Tuning a nanobody against a cyanobacterial toxin-antitoxin protein

Target, a cytotoxic translational repressor from Cyanobacteriota (possibly one domain): MATRYHLKVHPKVTSEDVHILPEDLKTDFEEIFKPVLQEDPHKCDFLPWHNLTGGLQNYRALEIEWEGDPNAYRLVYRICEKPAPKRVEILSFAEHDPAYEKAKERLRRRRNK

Starting nanobody: QVQLVESGGGLVQAGGSLKVSCAASGRPISLFEVAWFRQAPGKEREFVSGIRRNDKTEYADSVKGRFTISRDNTKNTVSLQMDSLKPEDTAVYYCAAYLGRLRGLDIESRYSYWGQGTQVTVSS

The predicted pose of the binder on its target:
Amino acid sequence: MATRYHLKVHPKVTSEDVHILPEDLKTDFEEIFKPVLQEDPHKCDFLPWHNLTGGLQNYRALEIEWEGDPNAYRLVYRICEKPAPKRVEILSFAEHDPAYEKAKERLRRRRNK
Amino acid sequence: QVQLVESGGGLVQAGGSLKVSCAASGRPISLFEVAWFRQAPGKEREFVSGIRRNDKTEYADSVKGRFTISRDNTKNTVSLQMDSLKPEDTAVYYCAAYLGRLRGLDIESRYSYWGQGTQVTVSS
């Protein structure tokens, strides 16, 4: 029996990222992306995603289309199977380049603390 | 996850009407972009109609003006009203759904969830 993943959303996703999203993507974050990642972050209900490299090694990005552009937005996350409880850590949700820039900065700050 | 079950297929005479429905369970249908595809014997499966989460609709040229797609969030269904049916509309009709937003509704490889299909037969 598969259990849901816990969800760990970086505070700046909530305090910064979500506020500048289009309203429909704010809704999708709560109603689609969070639940999908909690239920099965590996399959993501077949939403498109890819592995990241370099400074974001071991992270993934959901590929989020907006207004016909499949590269418009990214949600950056990591799947943590251990230690318990298993969880998905969401690091950023923003337009393509800002999403990666914010994620790298937030990860760097966490590692330096 | 969502499960899709089509219903309402049957035998109808040319010029007649039929309504097929796609019932969703497991998640609200309002979260999905939904399309109908159909496959006649010996032919490739083709796009018929789709409805976006924002209620915008698309139709294949061959069915425009004759078919109407609609969504009922209360019943958790998407329906296809088929009027002025022709023998060439004979096919198995499939409901397909994608959780999220799609650039185009007519690309069948983008859809993650599929029903089992319902047979529509239009006699001369």

The target site was acidic, with helix residues D24, D28, E31, I32 and E39 beside loops carrying D45 to P48 and E65 to G68. All structures and outcomes here were computed by a prediction model, not measured in a lab. Numbering is sequential along each chain, not an antibody scheme. Changes were always to the nanobody, and each mutant was compared with the parent sequence, meaning the best design up to then.

The first mutant changed R to H at position 27 (CDR1), R to P at 53 (CDR2) and G to Q at 100 (CDR3). R27 had formed salt bridges with target E39 and D45, R53 had paired with D28, and G100 had grazed I32. Predicted affinity was far lower, with no reliable docking. Removing positive charges from an acidic site was a plausible cause.

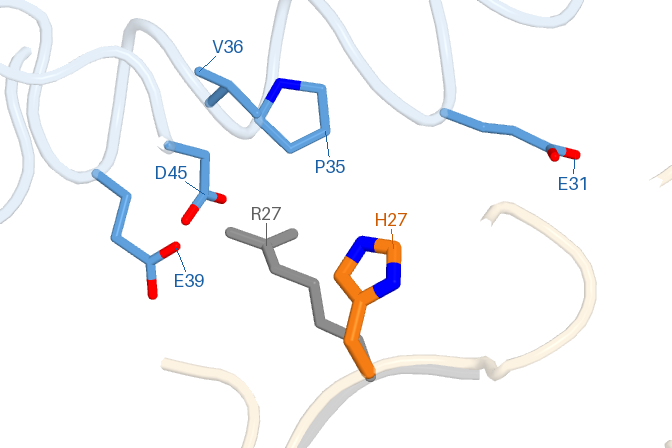
R to H at 27, overlaid on the earlier pose near target E39 and D45, with the old side chain gray, the new one orange and the target blue. These views use one predicted model apiece and draw its polar contacts as dashes; the text goes by what most predictions agree on, which may be fewer bonds.

Next came L to N at 31 (CDR1), with Y to E at 98 and R to K at 103 (both CDR3). L31 had rested on target E31, Y98 had brushed L47 and P48, and R103 had hydrogen-bonded to E65 and G68 while touching P70. Predicted affinity fell sharply, and the complex was uncertain. An acid near hydrophobic L47 may have fitted poorly.

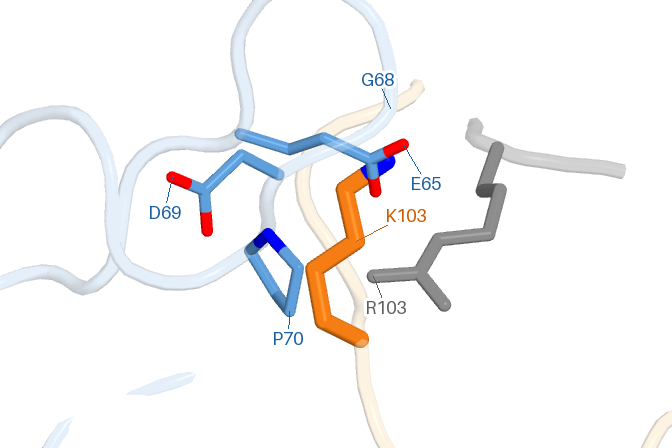
R to K at 103, overlaid on the earlier pose near target E65, G68 and P70.

Another mutant combined L to M at 31 with L to Y at 99 and S to I at 112 in CDR3. The old residues had leaned on target E31, on I32 and D45, and on F46, respectively. The result was much lower predicted affinity and no dependable placement. The bulkier side chains may have crowded the interface.

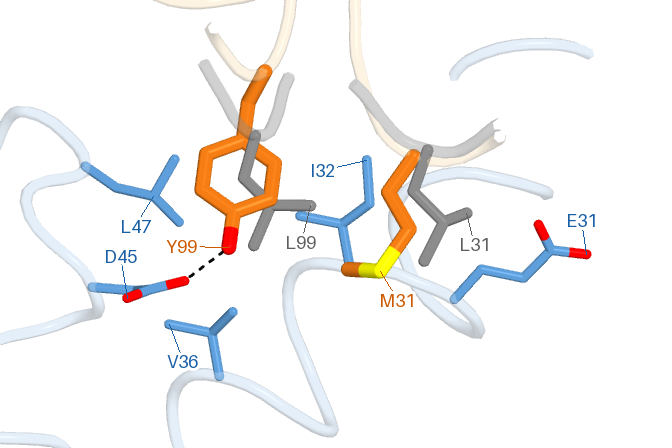
L to Y at 99 and L to M at 31, with target E31, I32 and D45.

L to Y at 99 was then joined by R to S at 27 and R to Y at 53, replacing the leucine against target I32 and the arginines paired with E39, D45 and D28. Predicted affinity was far lower, and the binding mode was unresolved. Lost charge or added bulk could have been responsible.

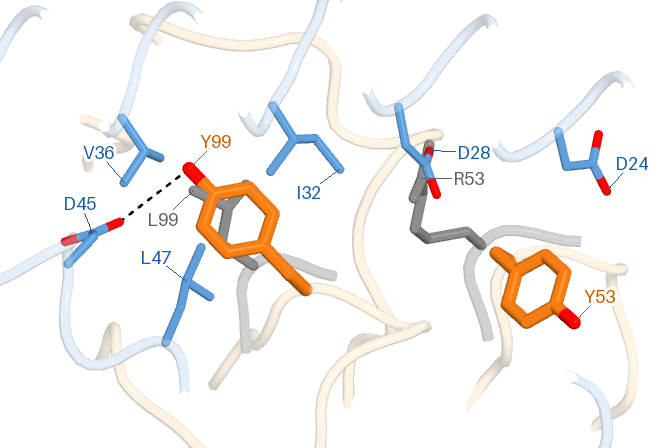
L to Y at 99 and R to Y at 53, with target D28, I32 and D45.

The following mutant carried R to N at 53, Y to S at 98 and R to Y at 101. R53 had paired with target D28, Y98 had skimmed L47 and P48, and R101 in CDR3 had bridged D24 and D28. Predicted affinity dropped steeply, without a trustworthy pose. Stripping both arginines from that acidic helix probably contributed.

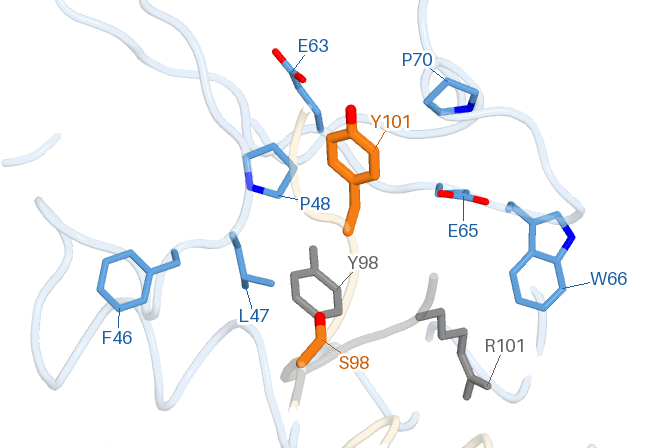
R to Y at 101 and Y to S at 98, overlaid on the earlier pose, with target L47, P48 and W66.

Y to V at position 113 was tested alone. This CDR3 tyrosine had lain against target D45 and hydrogen-bonded to it. Predicted affinity was much lower, and the model could not place the nanobody with confidence. Valine lacks both the ring and the hydroxyl, so one or both likely mattered.

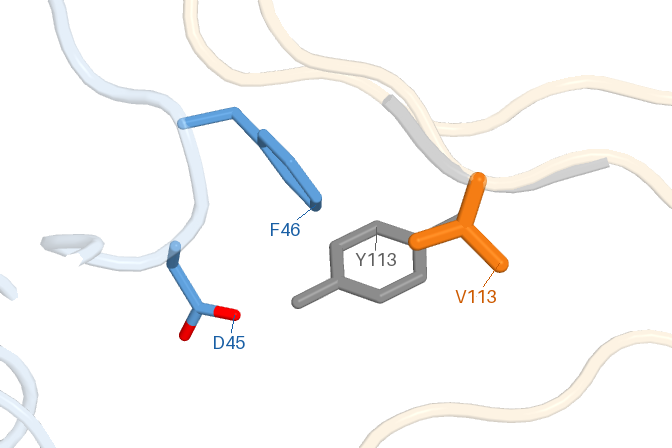
Y to V at 113, overlaid on the earlier pose near target D45 and F46.

R to Y at position 103 replaced the arginine that had bonded to target E65 and G68 and touched P70. Predicted affinity was higher, and this became the parent sequence. Y103 kept the backbone hydrogen bond to E65 and still lay against G68, though the G68 bond and P70 contact went. Nanobody Y113 gained a bond to the backbone of D45. A flat ring may have suited the exposed backbone around glycine.

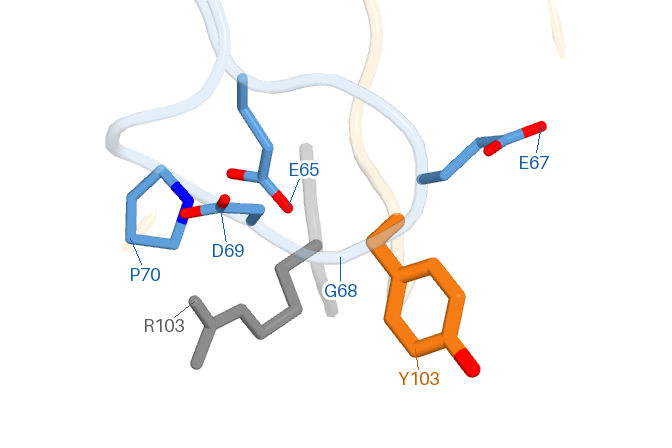
R to Y at 103, with target E65, G68 and P70.

Then came R to K at 101, Y to S at 103 and R to P at 110, all in CDR3. R101 had bridged target D24 and D28, Y103 had covered G68, and R110 had formed a salt bridge with E65. Predicted affinity went down. K101 only grazed E65, S103 hydrogen-bonded to it, and P110 made no lasting contact. The lost salt bridges and ring contact likely outweighed that bond.

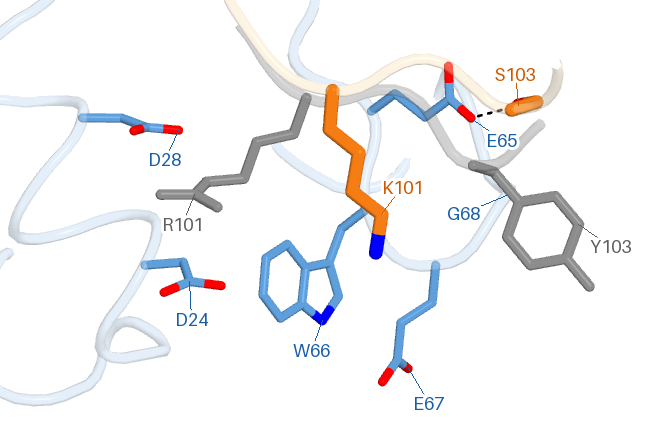
R to K at 101 and Y to S at 103, with target D24, D28 and E65.

G to N at 100, R to S at 101 and R to K at 110 replaced the glycine near target I32 and the arginines holding D24, D28 and E65. Predicted affinity was far lower. N100 brushed D28, F33, L47 and I64, while S101 and K110 had no stable partners. Those light touches apparently could not replace the salt bridges.

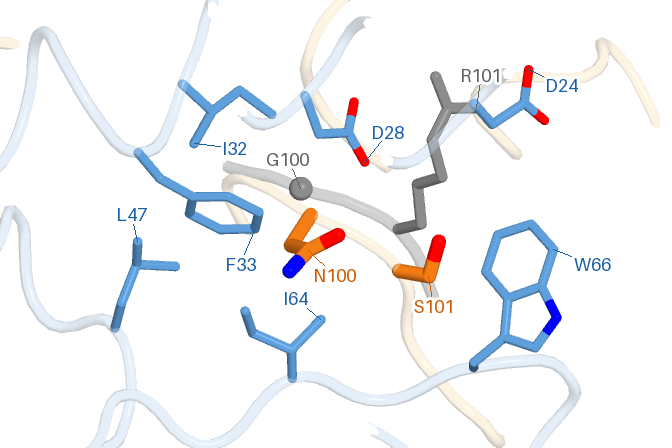
R to S at 101 and G to N at 100, with target D24, D28 and I32.

The next mutant had E to A at 33, R to Q at 52 and S to G at 112. Only S112 had consistently touched the target, at F46. Predicted affinity rose, and all three changes entered the parent sequence. A33 and Q52 stayed clear, and G112 only skimmed F46. Nanobody Y98 now settled against L47, while Y103 gained W66 and a hydrogen bond to the backbone of E67. The backbone bonds from Y103 to E65 and from Y113 to D45 were lost. CDR3 may have reseated, but no change was isolated.

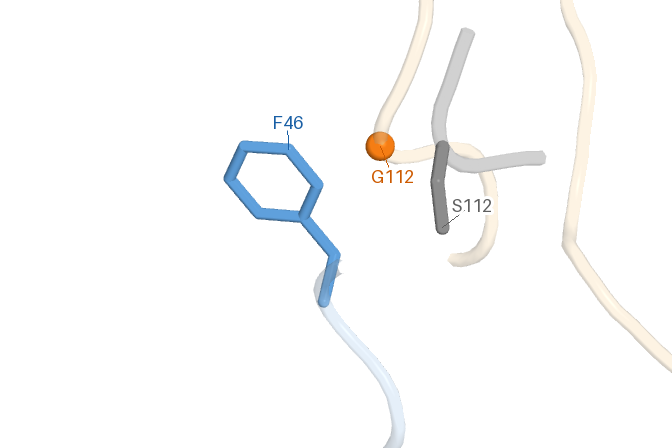
S to G at 112, beside target F46.

R to E at 27, Y to P at 98 and Y to I at 103 replaced the residues contacting target E39 and D45, L47 and P48, and E65 through G68, respectively. Much lower predicted affinity followed, with no credible docking. E27 would probably repel the acids, and proline could distort CDR3.

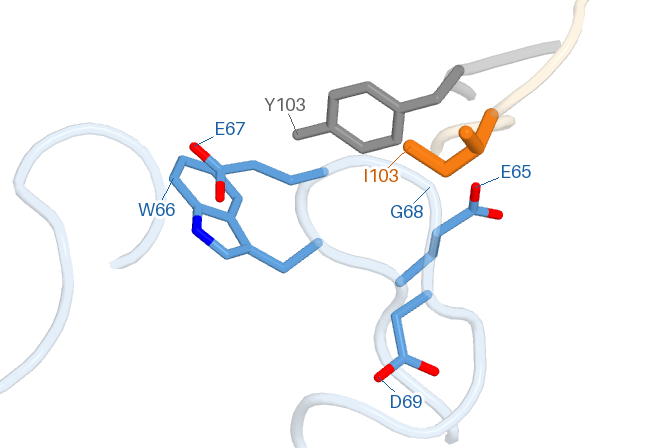
Y to I at 103, overlaid on the earlier pose near target E65 through G68.

Another mutant made Q to E at 52, Y to R at 103 and G to S at 112. Q52 had been free, Y103 had spanned target E65 through G68, and G112 had grazed F46. Predicted affinity fell a long way. E52 stayed free, R103 rested only on E67, and S112 pressed against F46. Nanobody Y98 and Y113 lost their packing against L47 and D45, probably outweighing new contacts from Q1 and L102.

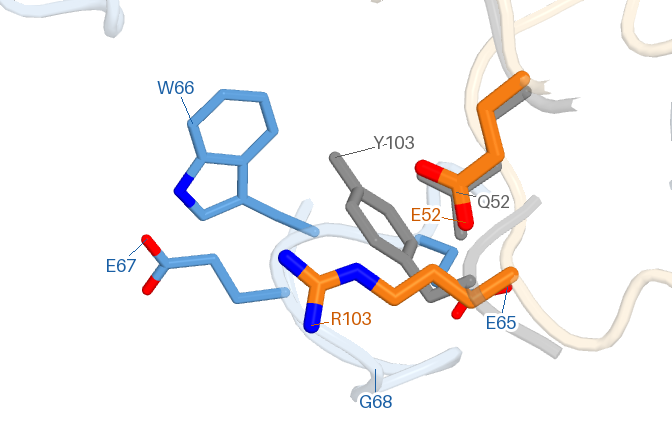
Y to R at 103 and Q to E at 52, with target E65 through G68.

G to L at 100, Y to F at 103 and R to K at 110 altered the residues beside target I32, the E65 to G68 loop and E65, respectively. Predicted affinity was far lower. L100 nestled against D28, I32, F33 and L47, but nanobody R101 lost D24, perhaps displaced by its larger neighbor. F103 made a backbone bond to E65 and touched G68 but lost the E67 bond, and K110 again found no partner.

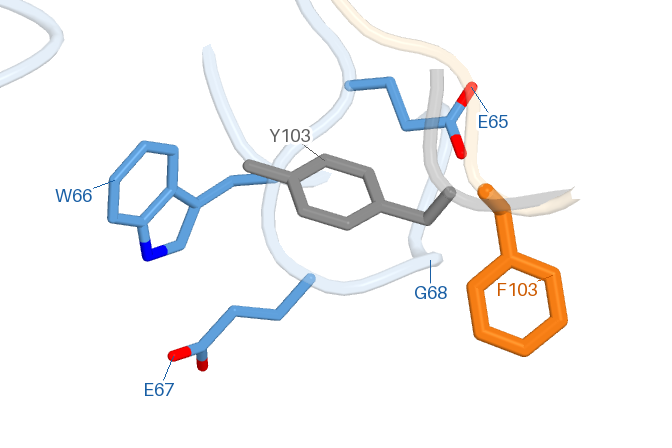
Y to F at 103, with target E65 through G68.

R to M at position 53 alone removed an arginine paired with target D28. Predicted affinity was about the same, and the parent sequence was kept. M53 lay against I32, and nanobody Q1 gained a backbone bond to D45. Hydrophobic contact seemingly compensated for the salt bridge.

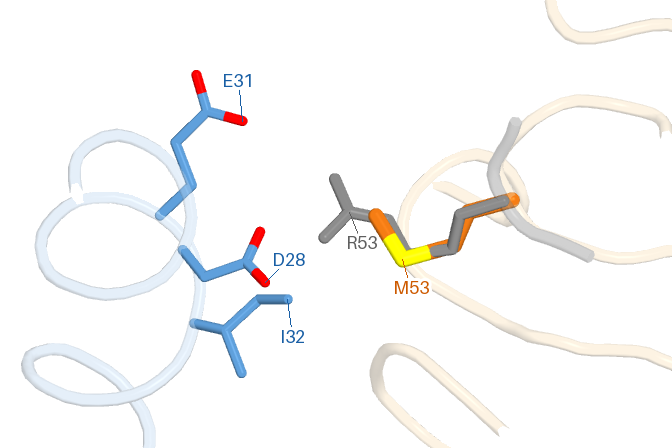
R to M at 53, with target D28 and I32.

Next were R to K at 27, R to I at 53 and L to H at 99, which had contacted target E39 and D45, D28, and I32 and D45, respectively. Predicted affinity dropped sharply. K27 held only E39, I53 just grazed D28 and I32, and nanobody Y103 lost its E67 bond. H99 fitted against I32, V36 and D45 and hydrogen-bonded to D45, which apparently could not offset those losses.

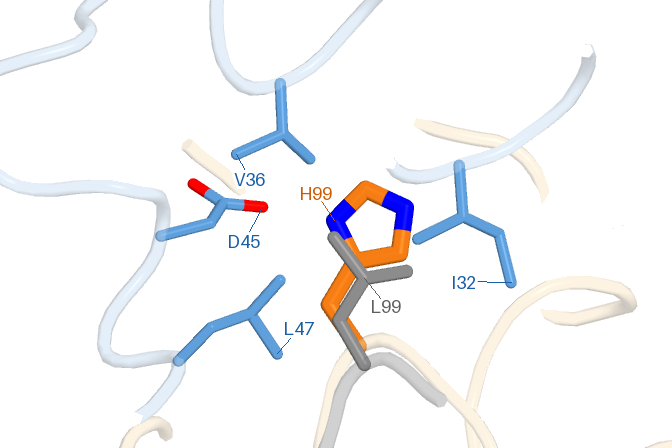
L to H at 99, with target I32, V36 and D45.

L to M at 31, Y to K at 103 and Y to P at 113 replaced a leucine skimming target E31 and I32, the tyrosine along E65 to G68, and the tyrosine on D45 and F46. Predicted affinity was much lower, and the complex was poorly defined. Losing both rings was the likely reason.

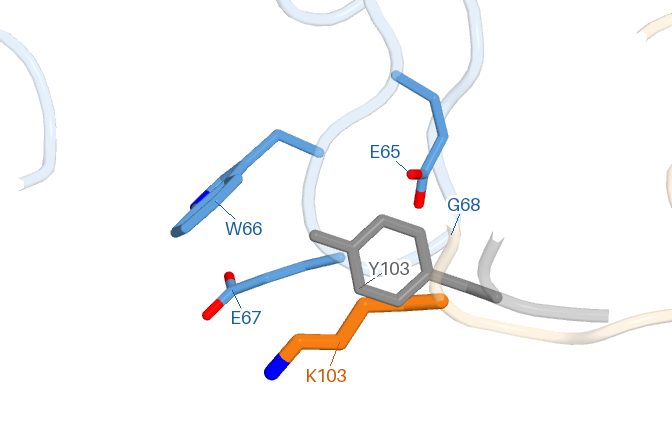
Y to K at 103, with target E65 through G68.

R to M at 53 was combined with D to G at 55 and G to S at 112. R53 had paired with target D28, D55 had been free, and G112 had brushed F46. Predicted affinity was lower. M53 met I32, G55 stayed free, and S112 leaned on F46. Nanobody Y98 and Y113 lost their packing against L47 and D45, just as when S112 was last restored. That cast suspicion on the serine, though G55 could have contributed.

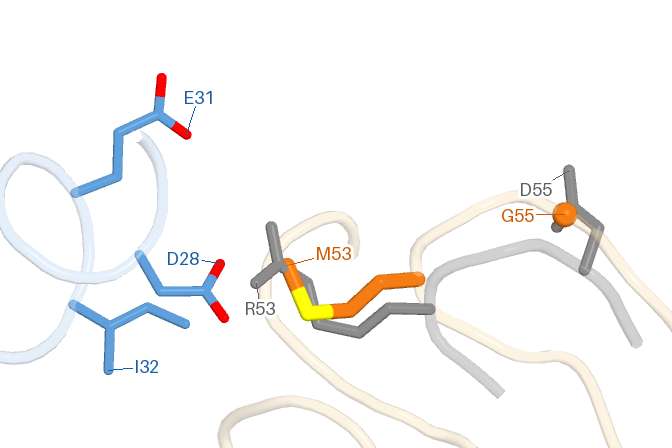
R to M at 53 and D to G at 55, with target D28 and I32.

Y to H at position 103 swapped the ring lying along target E65 to G68. Predicted affinity was far lower. H103 touched E67 and G68 and made hydrogen bonds involving the backbone with E65 and G68, but lost W66 and the E67 bond. Tyrosine's greater reach and hydroxyl probably mattered more than simply having a ring.

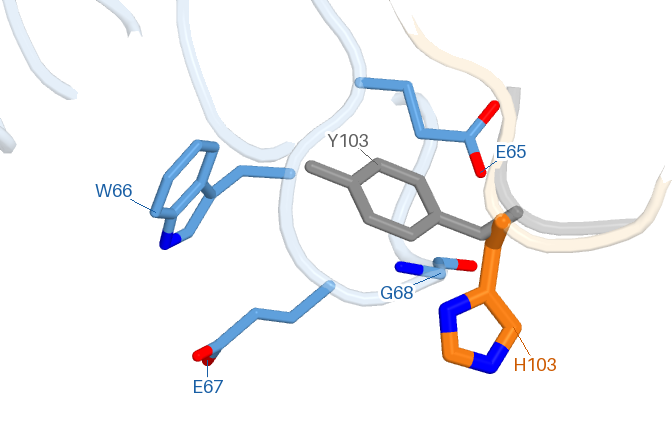
Y to H at 103, with target E65 through G68.

R to M at 53 was also tried with G to N at 104 and I to P at 107 in CDR3. R53 had paired with target D28, while the other two had no lasting contacts. Predicted affinity was higher, making this the parent sequence. M53 rested on I32, and N104 and P107 stayed off the target. Since M53 alone had been neutral, the CDR3 changes may have helped by stiffening the loop, but the contacts did not explain the gain.

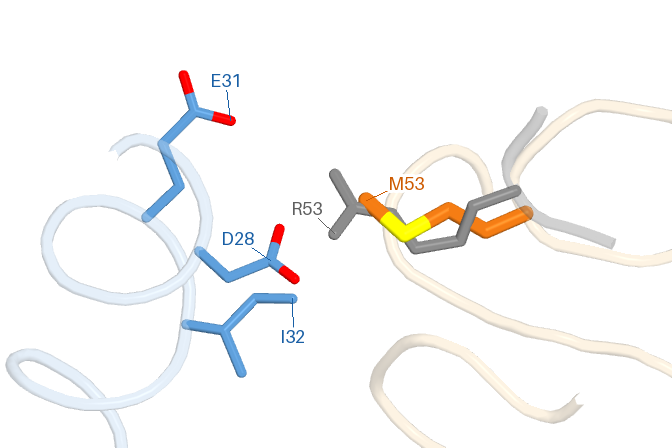
R to M at 53 in this triple mutant, with target D28 and I32.

That mutant was the best overall, with a confidently modelled interface and far higher predicted affinity than the start. It carried A33, Q52, M53, Y103, N104, P107 and G112.

Final sequence: QVQLVESGGGLVQAGGSLKVSCAASGRPISLFAVAWFRQAPGKEREFVSGIQMNDKTEYADSVKGRFTISRDNTKNTVSLQMDSLKPEDTAVYYCAAYLGRLYNLDPESRYGYWGQGTQVTVSS

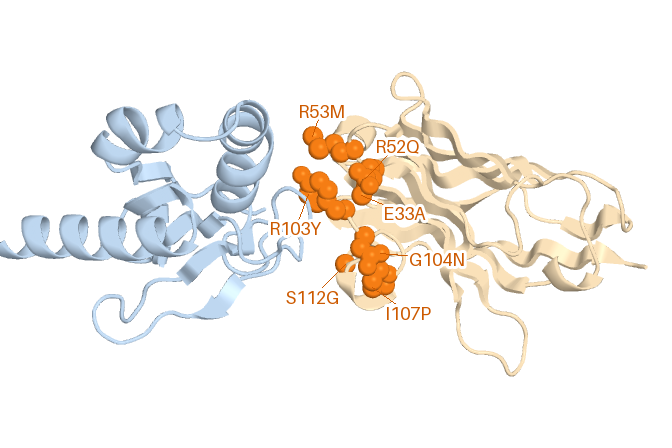
The final complex, with the target pale blue, the nanobody pale orange and changed side chains as orange spheres.

For this target, the predictions favored arginines on the acidic patches: nanobody R27 for E39 and D45, R101 for D24 and D28, and R110 for E65. Lysine did not reproduce those contacts, though it was only tested alongside other changes. They favored tyrosine at 103 along the target's E65 to G68 loop and at 113 against D45 and F46, the positions best supported by single changes. Hydrophobic contact came from Y98 on target L47, and from L99 and M53 on I32, although arginine served about equally well at 53. The predictions argued against shrinking the tyrosines at 103 and 113 and, less directly, against adding acids near the site or enlarging the glycines at 100 and 112.